Side-chain changes in a minibinder for neurofascin

The target is an Ig-like C2-type domain of human neurofascin, a cell adhesion protein of the nervous system. The site spans a face of its strands, a neighbouring loop and a short helix.

Target sequence: PTITKQSAKDHIVDPRDNILIECEAKGNPAPSFHWTRNSRFFNIAKDPRVSMRRRSGTLVIDFRSGGRPEEYEGEYQCFARNKFGTALSNRIRLQVS

Starting binder, 88 residues: GAEERNRMIIKLYNKFDKKIEKFKRTMRKEGVSFFKVEEGAFWAQFDFADKAEEVVEALPEDEVEAEKELLEKAMDEIIEKHEKLLLN

Folding the sequences together gives this model.
């Protein structure tokens, strides 16, 4: 697969907003997407604030239920995989302004 | 419904995390290097996450027990696959 869109390497976010970390890729077959955070598998299924857009690697982190954006600071990398291989995004450093 | 399914998925991920920790200990006892064990664990986690997404997409929200059974079977298959890959 090939990464077609991703957030900037220094991704600075407003503490008042939800966090968006972009990763789009194309491939045939369509790839699956997963992330690392600080070089470890980022298990989004365990965090109700975090969702991933359909057919995409783009993460949305929603703070309407509480929490602080600073909890999510760190270095992220998107992995897009299908049976033919894996494409990696840049390492994206998320910082709260 | 969707809430029951979400609770089940979280419990299964917690169960898989425990299996991953056992996998790491077992592979280290077999002499596999720390780096290789961590890499294998990462790809096993990726594989399980892929399977969980596949199952959730394929089955209705009211098939929670069927989803649970499929994913529990997949946990063991994924762990066995990665054990074999590391011990080659």
């Amino acid at each position: 697969p090939t990464i077609t869109k991703q957030s900037a390497k220094d991704h600075i976010v407003d503490p008042r907003d939800n966090i968006l970390i972009e990763c789009e890729a194309k491939g045939n077959p369509a790839p699956s997407f997963h992330w690392t955070r600080n070089s470890r598998f980022f298990n989004i299924a365990k965090d109700p604030r975090v969702s991933m857009r359909r057919r995409s690697g783009t993460l949305v982190i929603d703070f309407r239920s509480g929490g602080r954006p600073e909890e999510y600071e760190g270095e992220y990398q998107c992995f897009a995989r299908n049976k033919f291989g894996t494409a990696l995004s840049n390492r994206i450093r998320l910082q709260v302004s | 419904g969707a809430e029951e399914r979400n609770r089940m998925i979280i419990k299964l991920y917690n169960k898989f995390d425990k299996k991953i920790e056992k996998f790491k200990r077992t592979m280290r006892k077999e002499g596999v290097s720390f780096f290789k064990v961590e890499e294998g664990a990462f790809w096993a986690q990726f594989d399980f996450a892929d399977k969980a997404e596949e199952v959730v997409e394929a089955l209705p929200e009211d098939e929670v027990e069927a989803e649970k059974e499929l994913l529990e079977k997949a946990m063991d298959e994924i762990i066995e696959k990665h054990e074999k890959l590391l011990l080659n």

Every structure and binding outcome here comes from prediction, and none has been measured.

On the binder's first helix, Tyr13 rests against target Asn43 and Ala45, while Asn14 and Asp17 engage target Lys46. On its second helix, Phe42, Trp43 and Phe46 cover a patch formed by target His34, Thr36, Phe41, Phe79 and Arg81, and binder Asp47 and Asp50 pair with that arginine. Each step modifies the best design so far, called the template, and is compared with it.

Could N14F+F46M boost affinity for the target? No, predicted binding falls sharply, and no reliable bound structure emerges. Phenylalanine cannot reproduce the hydrogen bond from binder Asn14 to target Lys46, and methionine replaces a ring lying against target His34, Phe79 and Arg81. This step cannot separate the two effects.

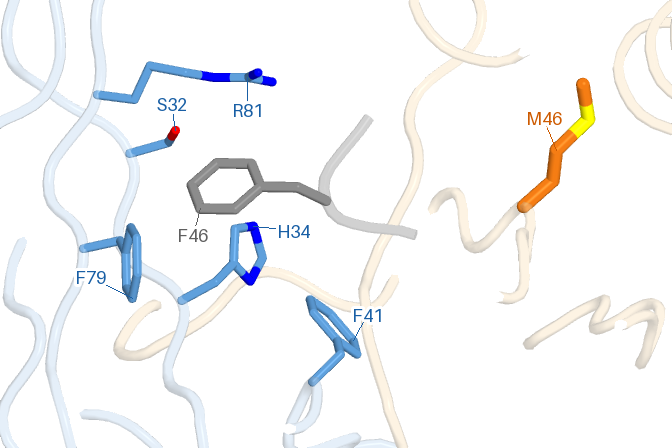
F46M is laid onto the earlier pose, with the old side chain gray, the new one orange and target His34, Phe41, Phe79 and Arg81 blue. Dashes in these pictures mark polar contacts in a single prediction; the description keeps to bonds found in a majority of the models.

Is the A52V variant expected to keep, gain or lose binding? It is likely to lose binding. Neither side chain steadily touches the target, but binder Ala49 loses contact with target His34. The branched valine may disturb the second helix in this template.

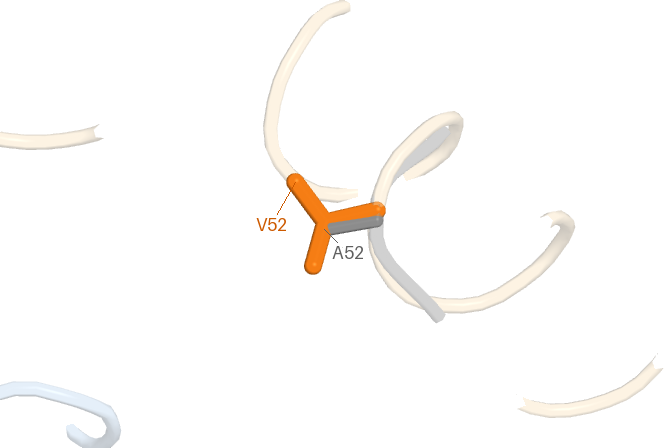
A52V is shown with no target residue near enough to draw.

A quick check on N14H+D47L: gain, loss or wash? A large predicted loss. The changes replace binder Asn14, which hydrogen-bonds to target Lys46, and remove the charge that binder Asp47 offers target Arg81. Either could matter, but the variant cannot be placed with confidence, so its contacts are unknown.

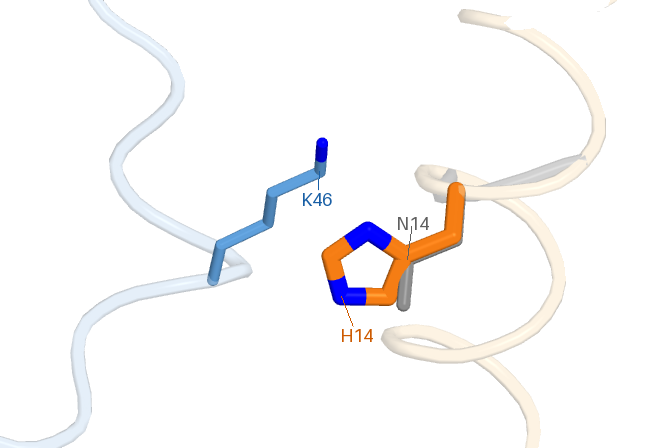
N14H is overlaid on the earlier pose beside target Lys46.

If W43K+D50L were made, would the binder be stronger or weaker? Much weaker, by prediction, with no dependable placement. Binder Trp43 normally covers target Phe79, while binder Asp50 hydrogen-bonds to target Ser32 and His34 and pairs with Arg81. Adding a positive charge and removing a negative one plausibly suits that arginine poorly.

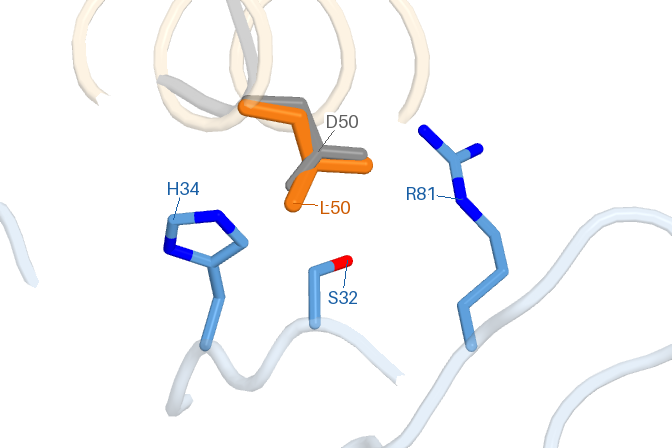
D50L is overlaid on the earlier pose near target Ser32, His34 and Arg81.

Could N14D+F46Q strengthen binding? No, it likely weakens binding greatly, and the complex becomes uncertain. Aspartate could in principle pair with target Lys46, the partner of binder Asn14, whereas polar glutamine seems a poor substitute for a ring against target His34 and Phe79. Neither change is tested alone, however.

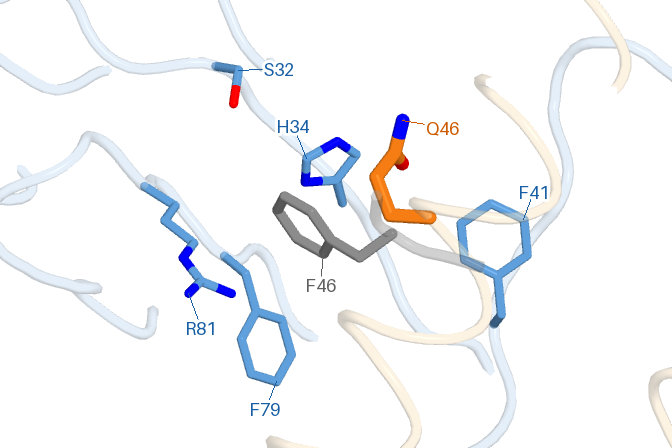
F46Q is shown among target Ser32, His34, Phe41, Phe79 and Arg81.

Should we expect N6R to keep, gain or lose binding? It is likely to gain, and this variant becomes the template. Neither the asparagine nor the arginine holds a steady contact with the target here, so the contacts do not explain the improvement.

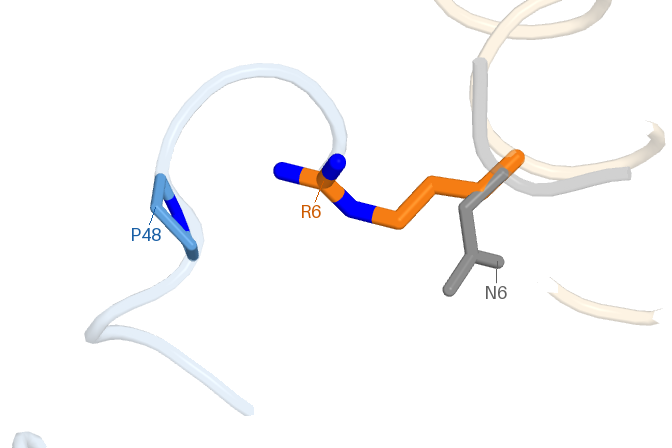
N6R is shown with target Pro48.

Is F34E+F42L a gain, a loss or a wash? A predicted gain, and both changes carry forward. Binder position 34 has no lasting target contact before or after. Binder Leu42 retains target Thr36 and Phe41, though here it misses Phe79. Binder Tyr13 and Phe46 now reach target Phe41, and binder Asp50 settles against target His34 as binder Ala49 leaves it. The smaller leucine may let its neighbours seat better, but the glutamate could also contribute.

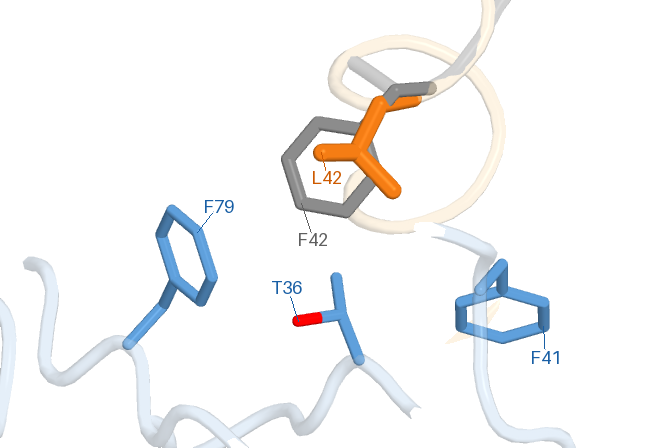
F42L is shown with target Thr36, Phe41 and Phe79.

Would Y13T+W43Q make a stronger or weaker binder? A weaker one is predicted. Binder Tyr13 spans target Phe41, Asn43 and Ala45, whereas threonine touches only Lys46. Binder Trp43, which in this template lies against target Phe79, Arg81 and Thr86, gives way to a glutamine hydrogen-bonded to Arg81. Binder Ala49 and Asp50 also lose packing. The new bond apparently cannot repay the lost surface.

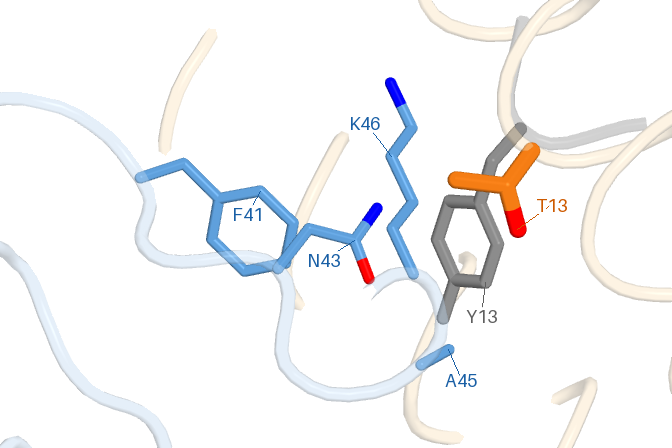
Y13T is shown near target Phe41, Asn43, Ala45 and Lys46.

Could M8R+W43F boost affinity? Yes, it likely does, and both changes join the template. Binder position 8 makes no steady target contact in either form, and Phe43 keeps only target Phe79 among the tryptophan's partners. Binder Arg6 now leans on target Pro48, while binder Tyr13 and Ala49 release target Phe41. This mixed exchange does not clearly explain the gain or assign it to either change.

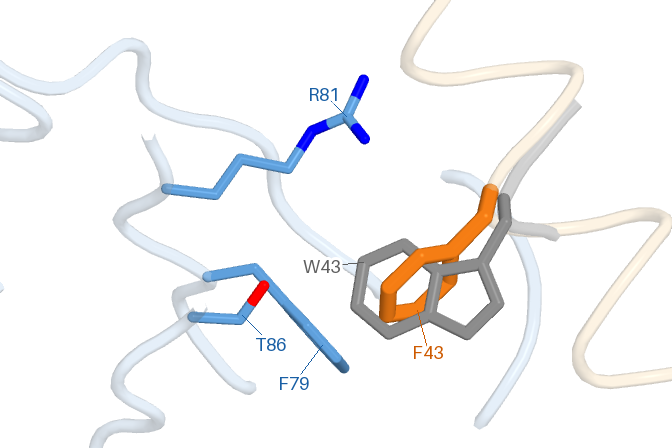
W43F is shown with target Phe79, Arg81 and Thr86.

Is K29E+D62G expected to keep, gain or lose binding? It is likely to keep it, and the template stays. Binder position 29, in the first helix, and position 62, in a loop, lack regular target contacts before and after, which may be why a charge reversal and a glycine are tolerated.

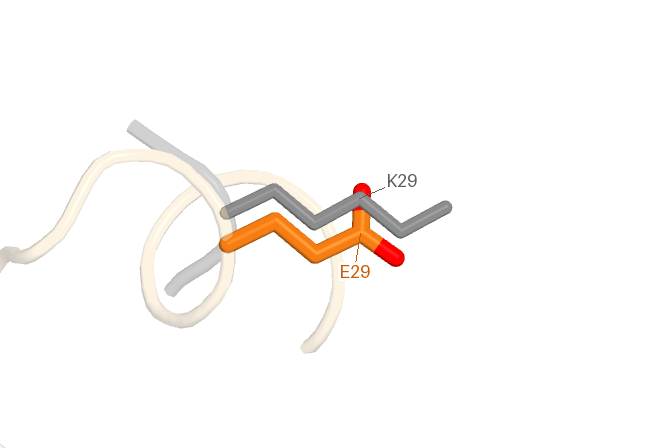
K29E is shown with no target residue in drawing range.

A quick check on L42V+F43T: gain, loss or wash? A predicted wash, so neither is adopted. In the template, binder Leu42 meets target Thr36, Phe41 and Phe79, and binder Phe43 also meets Phe79. Their smaller replacements merely graze the target. Meanwhile binder Phe46 gains target Thr36 and binder Ala49 regains target Phe41, which may compensate.

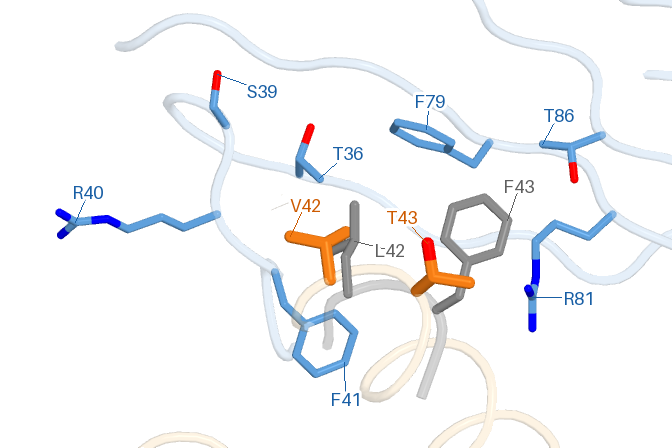
L42V+F43T is shown with target residues including Thr36, Phe41, Phe79 and Arg81.

If F46M+E65D were made, would binding be stronger or weaker? Neither; it is predicted to be comparable, and the template stands. Binder Met46 preserves the ring's contacts with target His34, Phe41, Phe79 and Arg81, and binder Phe43 adds that arginine. Binder position 65 remains outside the interface. Flexible, hydrophobic methionine apparently fits, which casts suspicion on N14F in the first step, although the template differs.

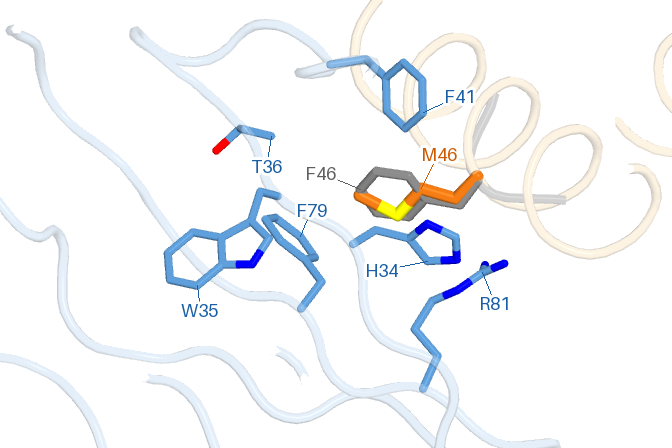
F46M is shown among target His34, Trp35, Thr36, Phe41, Phe79 and Arg81.

Could D17L+F46N improve binding? No, computed binding drops steeply, leaving no trustworthy arrangement of the complex. Leucine cannot form the salt bridge from binder Asp17 to target Lys46, and short, polar asparagine probably cannot cover the aromatic patch beneath binder Phe46. Either loss or both may be responsible.

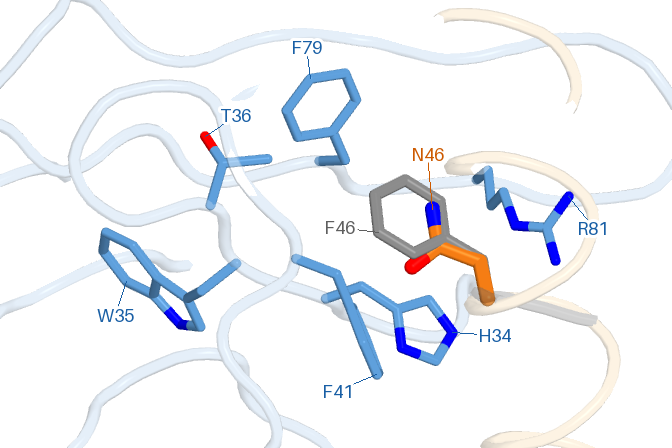
F46N is overlaid on the earlier pose near target His34, Phe41, Phe79 and Arg81.

Should K29E+F46M keep, gain or lose binding? It is likely to keep it, leaving the template unchanged. Binder position 29 again has no steady partner on the target, and Met46 again takes over the contacts with target His34, Phe41, Phe79 and Arg81. This supports the inference that the position can do without a ring.

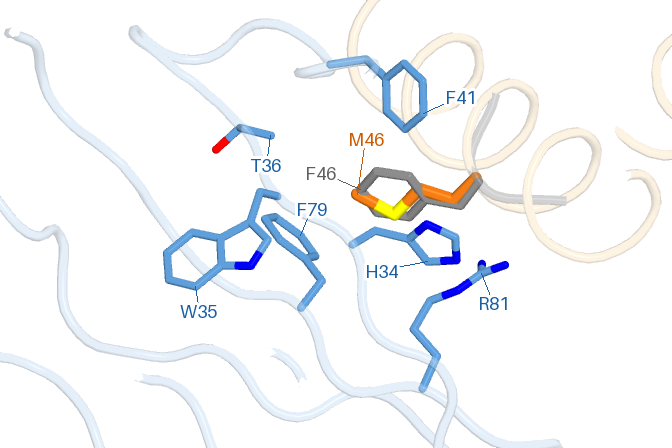
F46M is shown beside target His34, Phe41, Phe79 and Arg81.

Gain, loss or wash for F43D+F46Q? A large predicted loss, with no convincing bound structure. Both binder phenylalanines lie against target Phe79, and Phe46 also covers target His34, Phe41 and Arg81. Burying charged or polar groups there probably costs too much lost hydration. Both variants carrying binder Gln46 fare badly, though each includes another change.

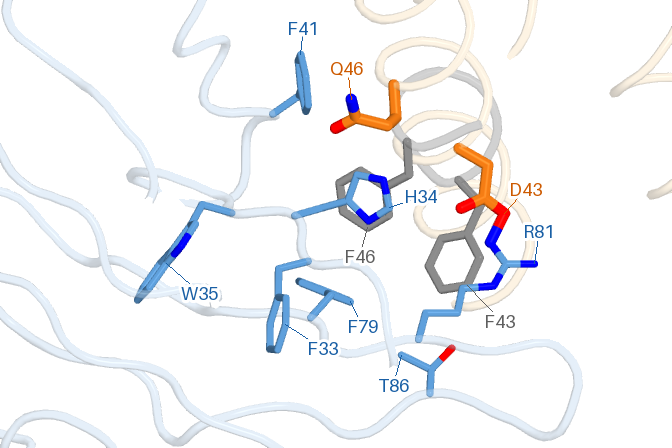
F43D+F46Q is shown with target residues including His34, Phe41, Phe79, Arg81 and Thr86.

Would F46W give a stronger or weaker binder? A far weaker one is predicted. Tryptophan touches the same target His34, Phe41, Phe79 and Arg81, but binder Phe43 loses target Phe79. Since threonine at binder position 43 is tolerated without that contact, its loss is probably not the whole cause. The bulkier ring may keep the helix from seating properly.

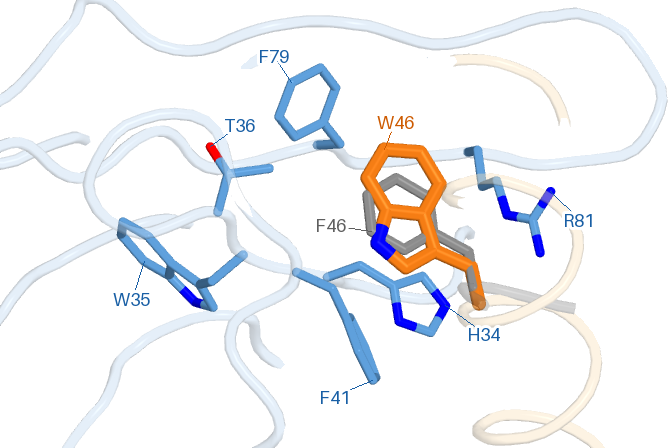
F46W is shown among target His34, Phe41, Phe79 and Arg81.

Could A52V+M75Q boost affinity? No, binding likely stays level, and the template is retained. Neither binder position steadily contacts the target before or after. The earlier penalty for A52V therefore seems to depend on context, either the template or the accompanying M75Q, and the contacts do not say which.

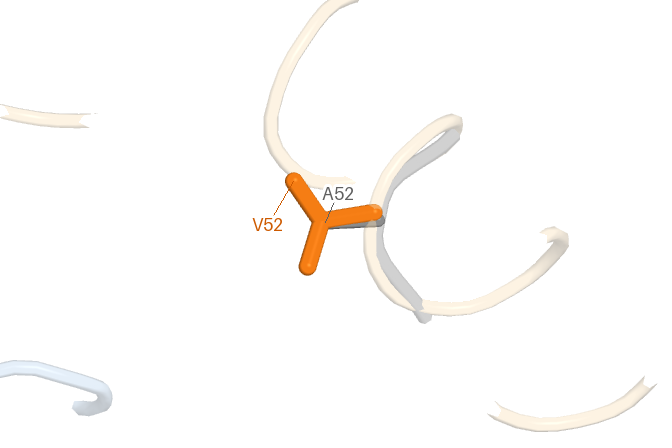
A52V is shown without any target residue close enough to include.

The best design overall carries N6R+M8R+F34E+F42L+W43F. It is predicted to bind far better than the start, and its interface is modelled with confidence.

Final sequence: GAEERRRRIIKLYNKFDKKIEKFKRTMRKEGVSEFKVEEGALFAQFDFADKAEEVVEALPEDEVEAEKELLEKAMDEIIEKHEKLLLN

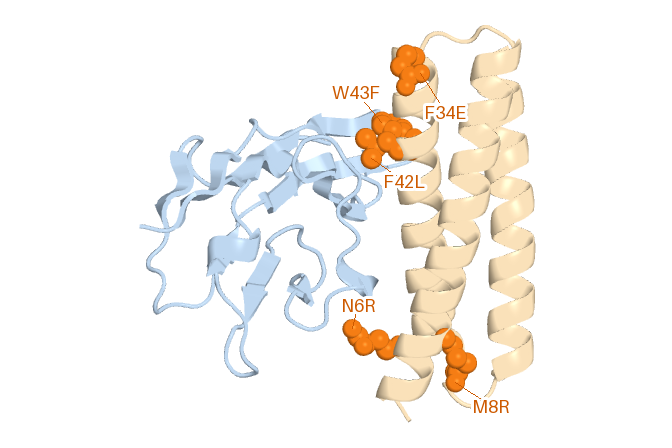
The whole final complex shows the target in pale blue and the binder in pale orange, with side chains that differ from the start as orange spheres.

The predictions favor a medium-sized hydrophobic side chain at binder position 46, set against target His34, Phe41, Phe79 and Arg81. Phenylalanine serves, as does methionine in the final template. Tryptophan is disfavored, and so is every tested pair that puts glutamine or asparagine there. Binder positions 42 and 43 are more forgiving: the best design has leucine and phenylalanine, but valine with threonine does about as well. Charged residues at binder position 43 appear only in strongly disfavored pairs.

Around this core, the favored designs keep binder Asn14 and Asp17 for target Lys46, binder Asp47 and Asp50 for target Arg81, and the broad ring of binder Tyr13 over target Asn43 and Ala45. Replacing these is best avoided, though the evidence comes from paired changes. Arginine at binder position 6, which ends up against target Pro48, improves predicted binding on its own. Overall, the predictions favor a hydrophobic centre without excess bulk, flanked by acidic and hydrogen-bonding partners for the target's Lys46 and Arg81.